# Side-chain substitutions in a minibinder against pyridoxine 5'-phosphate synthase

The target is pyridoxine 5'-phosphate synthase.

Target sequence: MSDICAQLKDSNIVVSLFIDAHKSQIDAAKACGAPVIELHTGHYADTTGEVQKAEFERIKTMATYAHSLGLQVNAGHGLTMENTTEIAKLPEIVELNIGHSIIARAVFVGLAQATQEMKNLLTEARL

Starting binder: SLRAALRRARRIIRELTALDPKATARVEVKPGAVEVEVVFPLGGPKLDLRLPVPIPENYDPRDQ

The predicted pose of the binder on its target:
Amino acid sequence: MSDICAQLKDSNIVVSLFIDAHKSQIDAAKACGAPVIELHTGHYADTTGEVQKAEFERIKTMATYAHSLGLQVNAGHGLTMENTTEIAKLPEIVELNIGHSIIARAVFVGLAQATQEMKNLLTEARL
Amino acid sequence: SLRAALRRARRIIRELTALDPKATARVEVKPGAVEVEVVFPLGGPKLDLRLPVPIPENYDPRDQ
Repeated sequence: MSDICAQLKDSNIVVSLFIDAHKSQIDAAKACGAPVIELHTGHYADTTGEVQKAEFERIKTMATYAHSLGLQVNAGHGLTMENTTEIAKLPEIVELNIGHSIIARAVFVGLAQATQEMKNLLTEARL
Repeated sequence: SLRAALRRARRIIRELTALDPKATARVEVKPGAVEVEVVFPLGGPKLDLRLPVPIPENYDPRDQ
């Protein structure tokens, strides 16, 4: 007797979709049944001034919207010591995916210190 | 070589997980690199640190 359905039911497969912070993409992720999304922060990270401020507000608004749909909201791409704090303050965001900037900092201070600096930044953003 | 990249990945994981006993780590072999992921479960948003460790094409005598 095969019990393939029971084996799949016991699986803890969590789907996370990496999407832009747009309502249409968040709606599509919800419709797919994905429990987790990662909002792409690349445009925010790659810009400055008023353009960056506009990108931040879009991410903020869409994180609130996605949370209201019951989605877990993560974010990532291009985040650095200079631009992460404002994203980390957003209460709906559960996890930040950060890599390249920690490696770049580590060239100057070593990997342990670069990582600890970012850990501290995230902790302090929510104090 | 892949072996050299995995040794480097293990050293990186040891260094990072020493920062936080609740940290978790995993390794994934991809074309051209070993990806190391370390997750720090902080009080605020978690930090998910992803690091590519390149797989060198050059011969490494220590692989013997």

All structures and binding outcomes here are computed predictions, untested by experiment.

## Arg50Gln

Arg50Gln, in the binder's third strand, brings a large predicted loss. Arginine lies against target Asn97 and hydrogen-bonds to it, whereas the glutamine candidate cannot be reliably placed. Glutamine can also form hydrogen bonds, so arginine's reach or charge may be what matters.

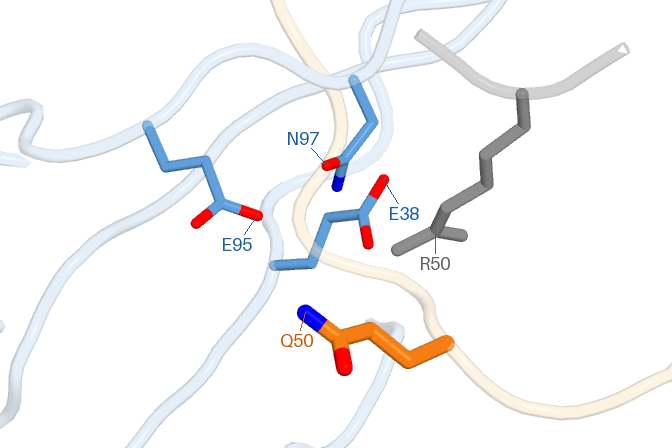
Arg50Gln overlaid on the incumbent's pose, with the old side chain gray, the new one orange and target Glu38, Glu95 and Asn97 blue. Each close-up shows one of several predicted models, with close polar atoms joined by dashes; the text counts only contacts that most of the models share.

## Leu42Asn

In the second strand, Leu42Asn is expected to reduce affinity sharply. Leucine rests on target Lys119 and Leu122; with asparagine, no dependable binding mode emerges. A short amide is probably a poor partner for the hydrocarbon parts of those side chains.

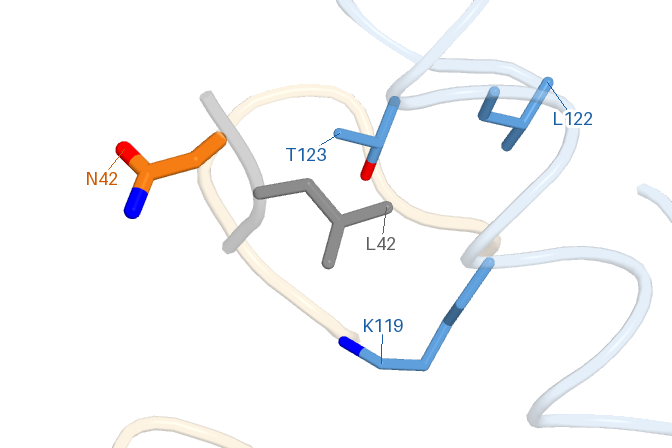
Leu42Asn beside target Lys119, Leu122 and Thr123.

## Leu16Phe

Leu16Phe, in the binder's first helix, gives a predicted loss. Both side chains touch target Leu111 and Thr115, but the backbone hydrogen bond from binder Leu19 to target Lys119 disappears. The larger ring may shift the helix.

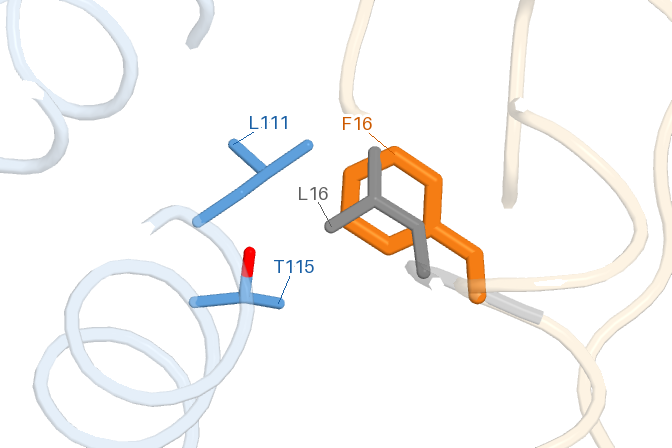
Leu16Phe with target Leu111 and Thr115.

## Leu47Gln

A large predicted loss follows Leu47Gln in the third strand. Leucine sits among target Ile98, Ile102, Met118 and Leu122, while the candidate's placement is uncertain. Burying an amide in this nonpolar patch would likely strip it of water without supplying new partners.

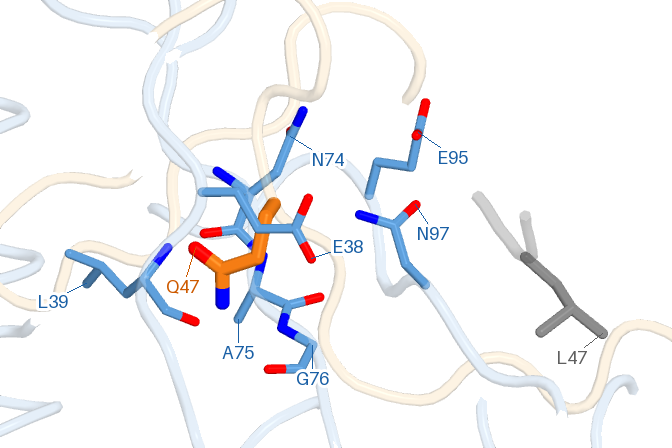
Leu47Gln overlaid on the incumbent's pose, with target residues including Asn74, Glu95 and Asn97.

## Leu16Ile, Leu49Ile and Arg50Tyr

Together, Leu16Ile, Leu49Ile and Arg50Tyr are expected to reduce affinity greatly. In the incumbent, Leu16 meets target Leu111 and Thr115, Leu49 meets target Ile102 and Thr115, and Arg50 bonds to target Asn97. The candidate yields no trustworthy complex. Losing arginine may contribute, as Arg50Gln suggests, but the effects cannot be separated.

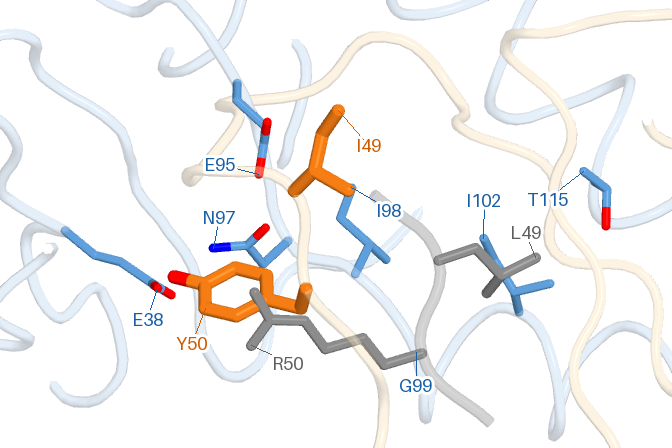
Arg50Tyr and Leu49Ile overlaid on the incumbent's pose, near target Asn97, Ile102 and Thr115.

## Asp48Arg

Asp48Arg, in the third strand, produces a predicted gain and displaces the starting design as the incumbent. Aspartate holds a negative charge near target Glu95, whereas arginine forms a salt bridge with it. Packing against target Glu95 and Asn97 persists, as do the backbone hydrogen bonds to target Leu96 and Ile98. Turning repulsion into attraction is the likely benefit.

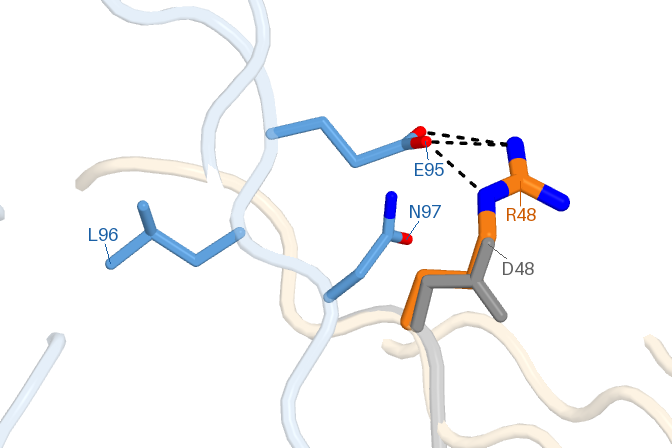
Asp48Arg with target Glu95, Leu96 and Asn97.

## Gly44Ala

Gly44Ala, in the loop before the third strand, carries a large predicted loss. Glycine only grazes target Leu122 and Arg126, yet adding a methyl group leaves the binder without a convincing placement. The contacts do not explain this, though the loop may favor backbone angles that glycine adopts easily.

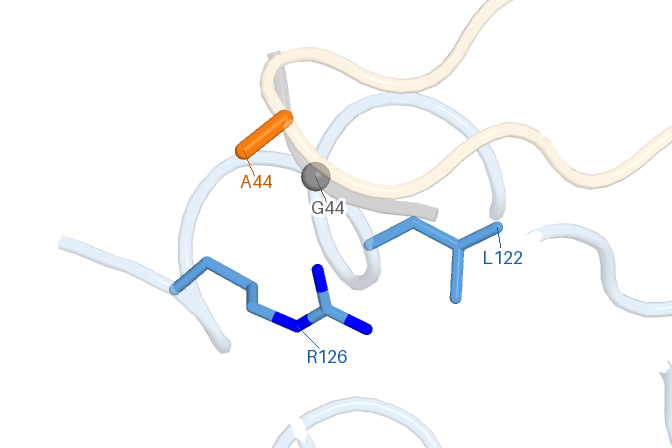
Gly44Ala overlaid on the incumbent's pose, near target Leu122 and Arg126.

## Gly44Trp

At the same position, Gly44Trp is expected to reduce affinity severely. Tryptophan lies against target Val94 and Arg126 and hydrogen-bonds to the backbone of target Ile93, while its own backbone bonds to that arginine. These added contacts may come at the price of a strained loop.

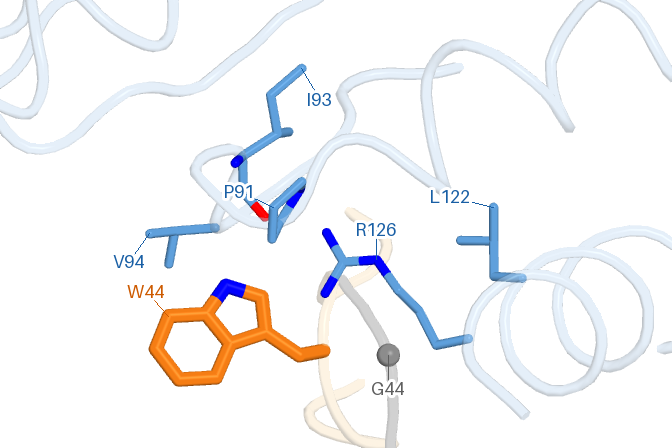
Gly44Trp among target Ile93, Val94, Leu122 and Arg126.

## Leu49His

The third-strand substitution Leu49His results in a predicted loss. Leucine touches target Gly99 and Ile102. Histidine keeps both, reaches target Ile103 and hydrogen-bonds to the backbone of target Ile98. The bond apparently does not repay the cost of placing a polar ring among nonpolar side chains.

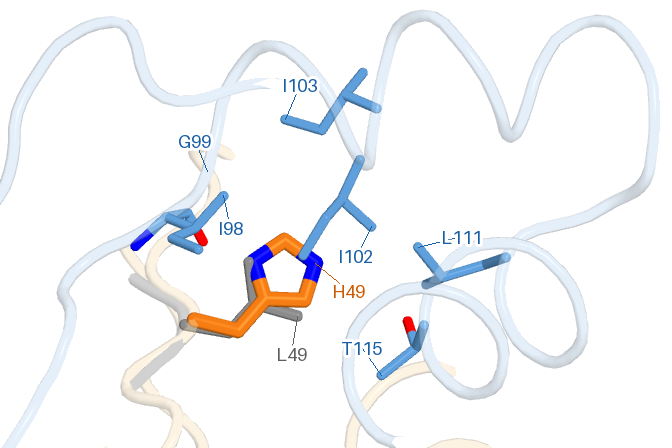
Leu49His with target Ile98, Gly99, Ile102 and Ile103.

## Pro45Leu

Pro45Leu, at the start of the third strand, is expected to enhance affinity and joins Asp48Arg in the incumbent. Proline contacts target Ala88, Leu96 and Arg126; leucine spreads across target Ile93, Val94, Glu95, Leu96, Leu122 and Arg126. Binder Gly44 gains a backbone hydrogen bond to target Arg126, although binder Leu47 loses touch with target Ile102. Fuller nonpolar packing and a less constrained backbone may both help.

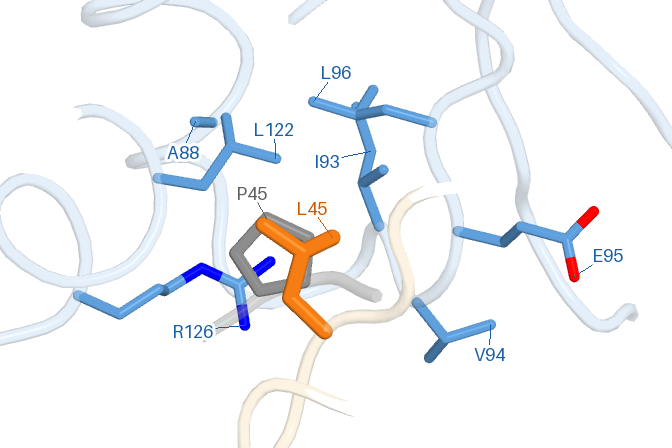
Pro45Leu among target Ala88, Ile93, Leu96, Leu122 and Arg126.

## Gly44Trp beside Leu45

With leucine now next door, Gly44Trp gives a predicted loss. Tryptophan leans on target Pro91 and Arg126 but lacks glycine's backbone hydrogen bond to the latter. In either setting, extra bulk seems to suit this loop poorly.

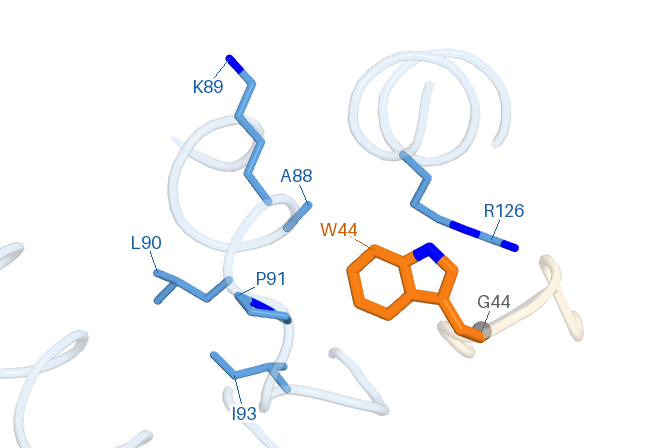
Gly44Trp near target Pro91, Ile93 and Arg126.

## Gly44Asp

Gly44Asp leaves predicted affinity essentially unchanged, so the incumbent keeps glycine. A salt bridge to target Arg126 replaces the backbone hydrogen bond to the same residue, plausibly an even exchange. Aspartate also tolerates unusual loop geometry better than most residues.

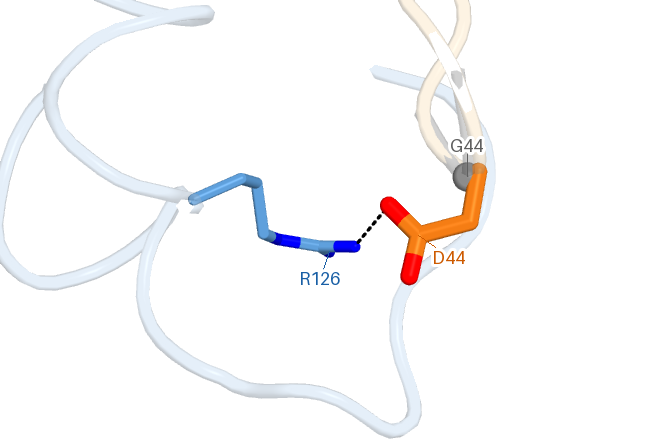
Gly44Asp beside target Arg126.

## Arg48Pro

For Arg48Pro, the predicted loss is large. Proline still touches target Glu95 but gives up the salt bridge, the contact with target Asn97 and the backbone bonds to target Leu96 and Ile98. Binder Arg50 picks up interactions with target Glu95 and Asn97, while binder Ile12, Leu47 and Leu49 lose packing. Lacking an amide hydrogen, proline probably disrupts the pairing of the binder and target strands.

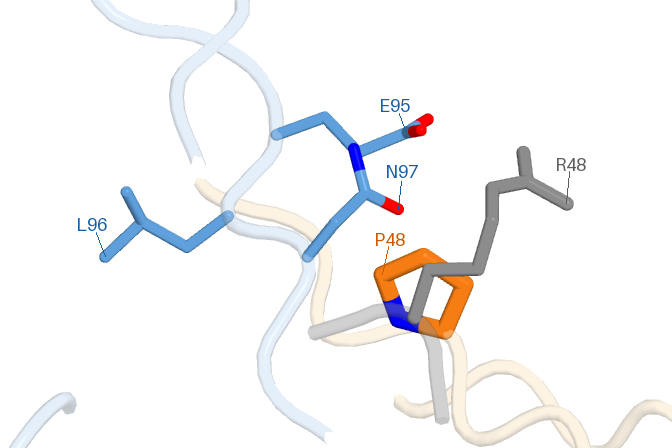
Arg48Pro with target Glu95, Leu96 and Asn97.

## Glu15Phe

On the binder's helix, Glu15Phe is expected to reduce affinity. Glutamate touches target Ala112 and hydrogen-bonds to its backbone. Phenylalanine covers target Leu111 and Ala112 but cannot make that bond, and binder Ile12 and Leu51 both lose contact with target Leu111. The ring appears to displace existing packing while sacrificing a polar anchor.

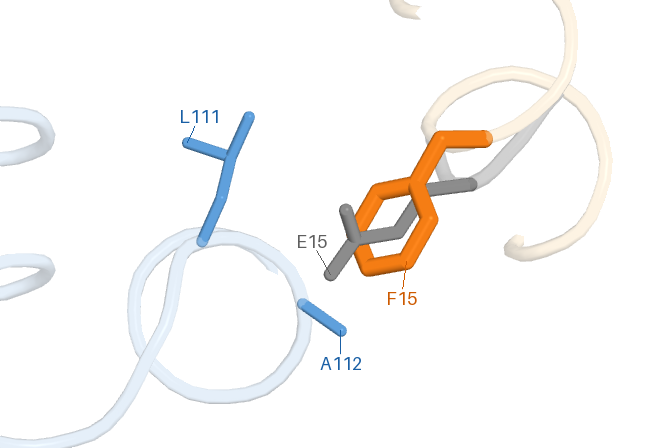
Glu15Phe beside target Leu111 and Ala112.

## Glu15Val, Leu45Ile and Leu49Tyr

Combining Glu15Val, Leu45Ile and Leu49Tyr leads to a predicted loss. Valine touches target Ala112 without glutamate's hydrogen bond. Isoleucine gains target Ala88 but loses target Ile93 and Glu95. Tyrosine keeps target Ile102, trades target Gly99 for Ile98 and hydrogen-bonds to target Thr115. Elsewhere, binder Arg50 gains bonds to target Glu38 and Ile98, while binder Ile12 and Leu51 release target Leu111. No single substitution can be assigned the loss.

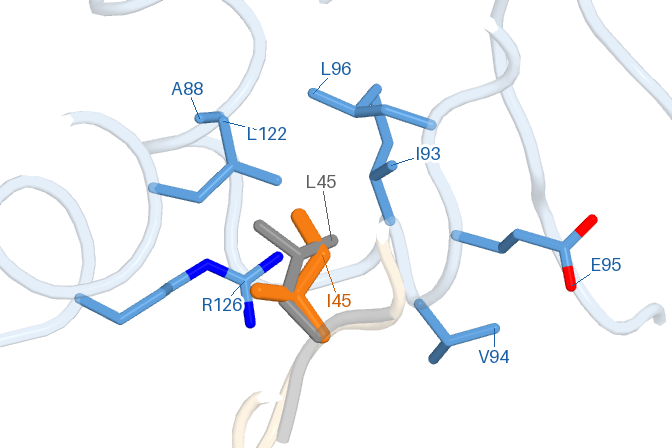
Leu45Ile among target Ala88, Ile93, Leu96, Leu122 and Arg126.

## Leu47Phe, Leu49Lys and Pro52Trp

The third-strand set Leu47Phe, Leu49Lys and Pro52Trp is expected to reduce affinity markedly. Phenylalanine retains target Ile98, Met118 and Leu122 and adds target Ile102, Thr115 and Lys119, the last of which binder Leu42 relinquishes. Lysine keeps target Ile102 but not Gly99, and tryptophan finds no lasting partner where proline brushes target Ile103. Crowding and a partly buried charge are possible causes, neither tested alone here.

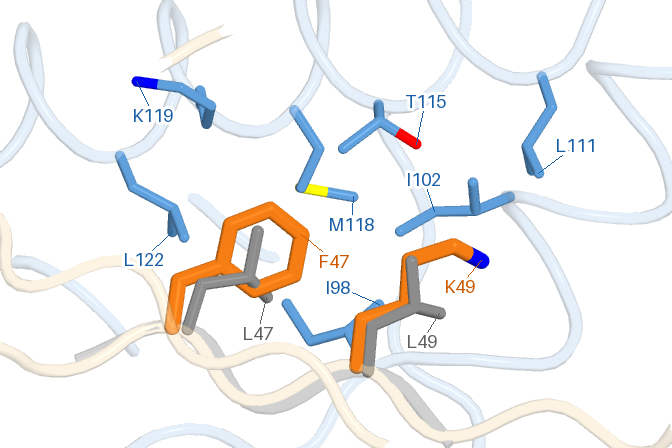
Leu47Phe and Leu49Lys with target Ile98, Ile102, Met118, Lys119 and Leu122.

## Leu45Glu

Leu45Glu incurs a large predicted loss. Glutamate forms a salt bridge with target Arg126 and still touches target Val94, but abandons target Ile93, Glu95, Leu96 and Leu122. Nonpolar coverage seems worth more here than a charge pair.

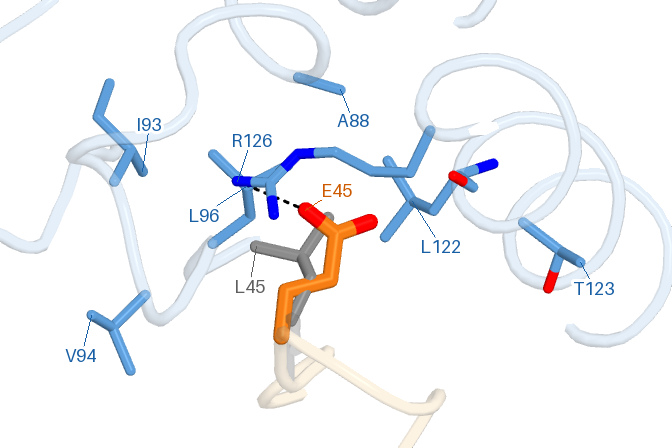
Leu45Glu near target Val94, Leu96, Leu122 and Arg126.

## Ile13Val, Lys46Arg and Leu51Ile

A predicted gain accompanies Ile13Val, Lys46Arg and Leu51Ile, and all three pass into the incumbent. Helix position 13 makes no persistent target contact with either residue, and strand position 51 touches target Ile103 and Leu111 with both. Binder Arg46 preserves lysine's backbone bonds to target Val94 and Leu96 and adds a salt bridge to target Glu95. That bridge is a plausible contributor, but no candidate isolates it.

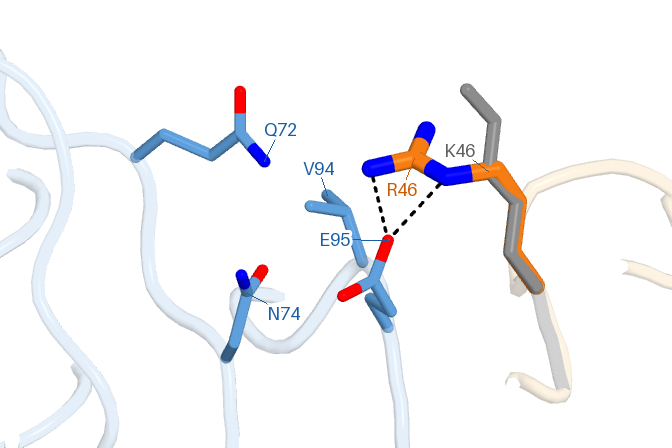
Lys46Arg with target Gln72, Asn74, Val94 and Glu95.

## Leu49Arg

Leu49Arg is expected to reduce affinity steeply. Arginine keeps leucine's contact with target Ile102 and hydrogen-bonds to target Thr115 and the backbone of target Ile98, while binder Ile51 parts from target Leu111. As with histidine, the new bonds probably fail to offset burial of a polar group.

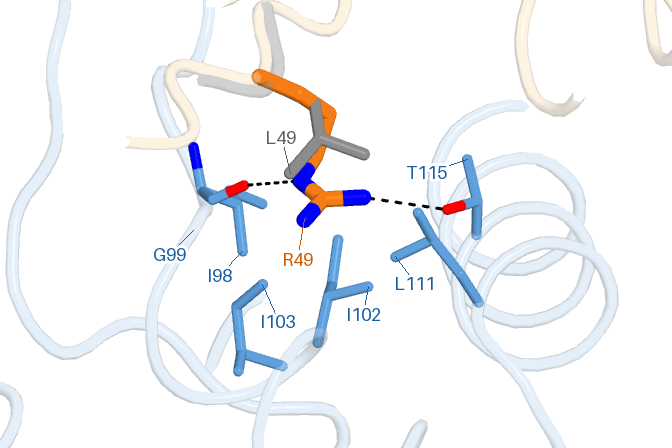
Leu49Arg among target Ile98, Ile102, Leu111 and Thr115.

## What the target favors

The best design carries Ile13Val, Pro45Leu, Lys46Arg, Asp48Arg and Leu51Ile. It shows a large predicted gain over the start, and its interface is modelled with confidence.

Final binder: SLRAALRRARRIVRELTALDPKATARVEVKPGAVEVEVVFPLGGLRLRLRIPVPIPENYDPRDQ

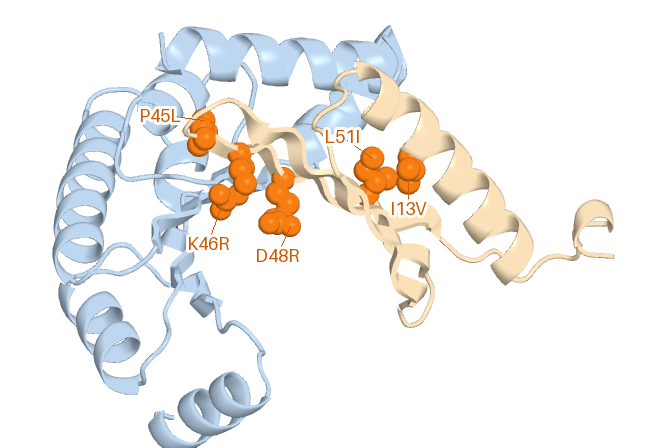
The final complex, with the target pale blue, the binder pale orange and side chains that differ from the start as orange spheres.

The predictions favor a binder strand that pairs with the backbone of target Val94, Leu96 and Ile98 and alternates nonpolar with basic side chains. On one face, binder Leu45, Leu47, Leu49 and Ile51 cover the target's hydrophobic surface. On the other, binder Arg46 and Arg48 complement target Glu95, and binder Arg50 bonds to target Asn97.

Alongside, binder Ile12, Leu16, Leu19, Phe40 and Leu42 supply nonpolar packing along the target helix from Leu111 to Leu122. Binder Glu15 and Asp20 add polar anchors at target Ala112 and Lys119, respectively. Loop position 44 suits glycine, with aspartate a comparable option beside binder Leu45.

The predictions disfavor polar replacements for the binder's leucines at 42, 45, 47 and 49, aspartate or proline at 48, glutamine at 50, phenylalanine at 15 or 16, and alanine or tryptophan at 44. They favor adding a salt bridge where strand pairing and nonpolar packing stay intact.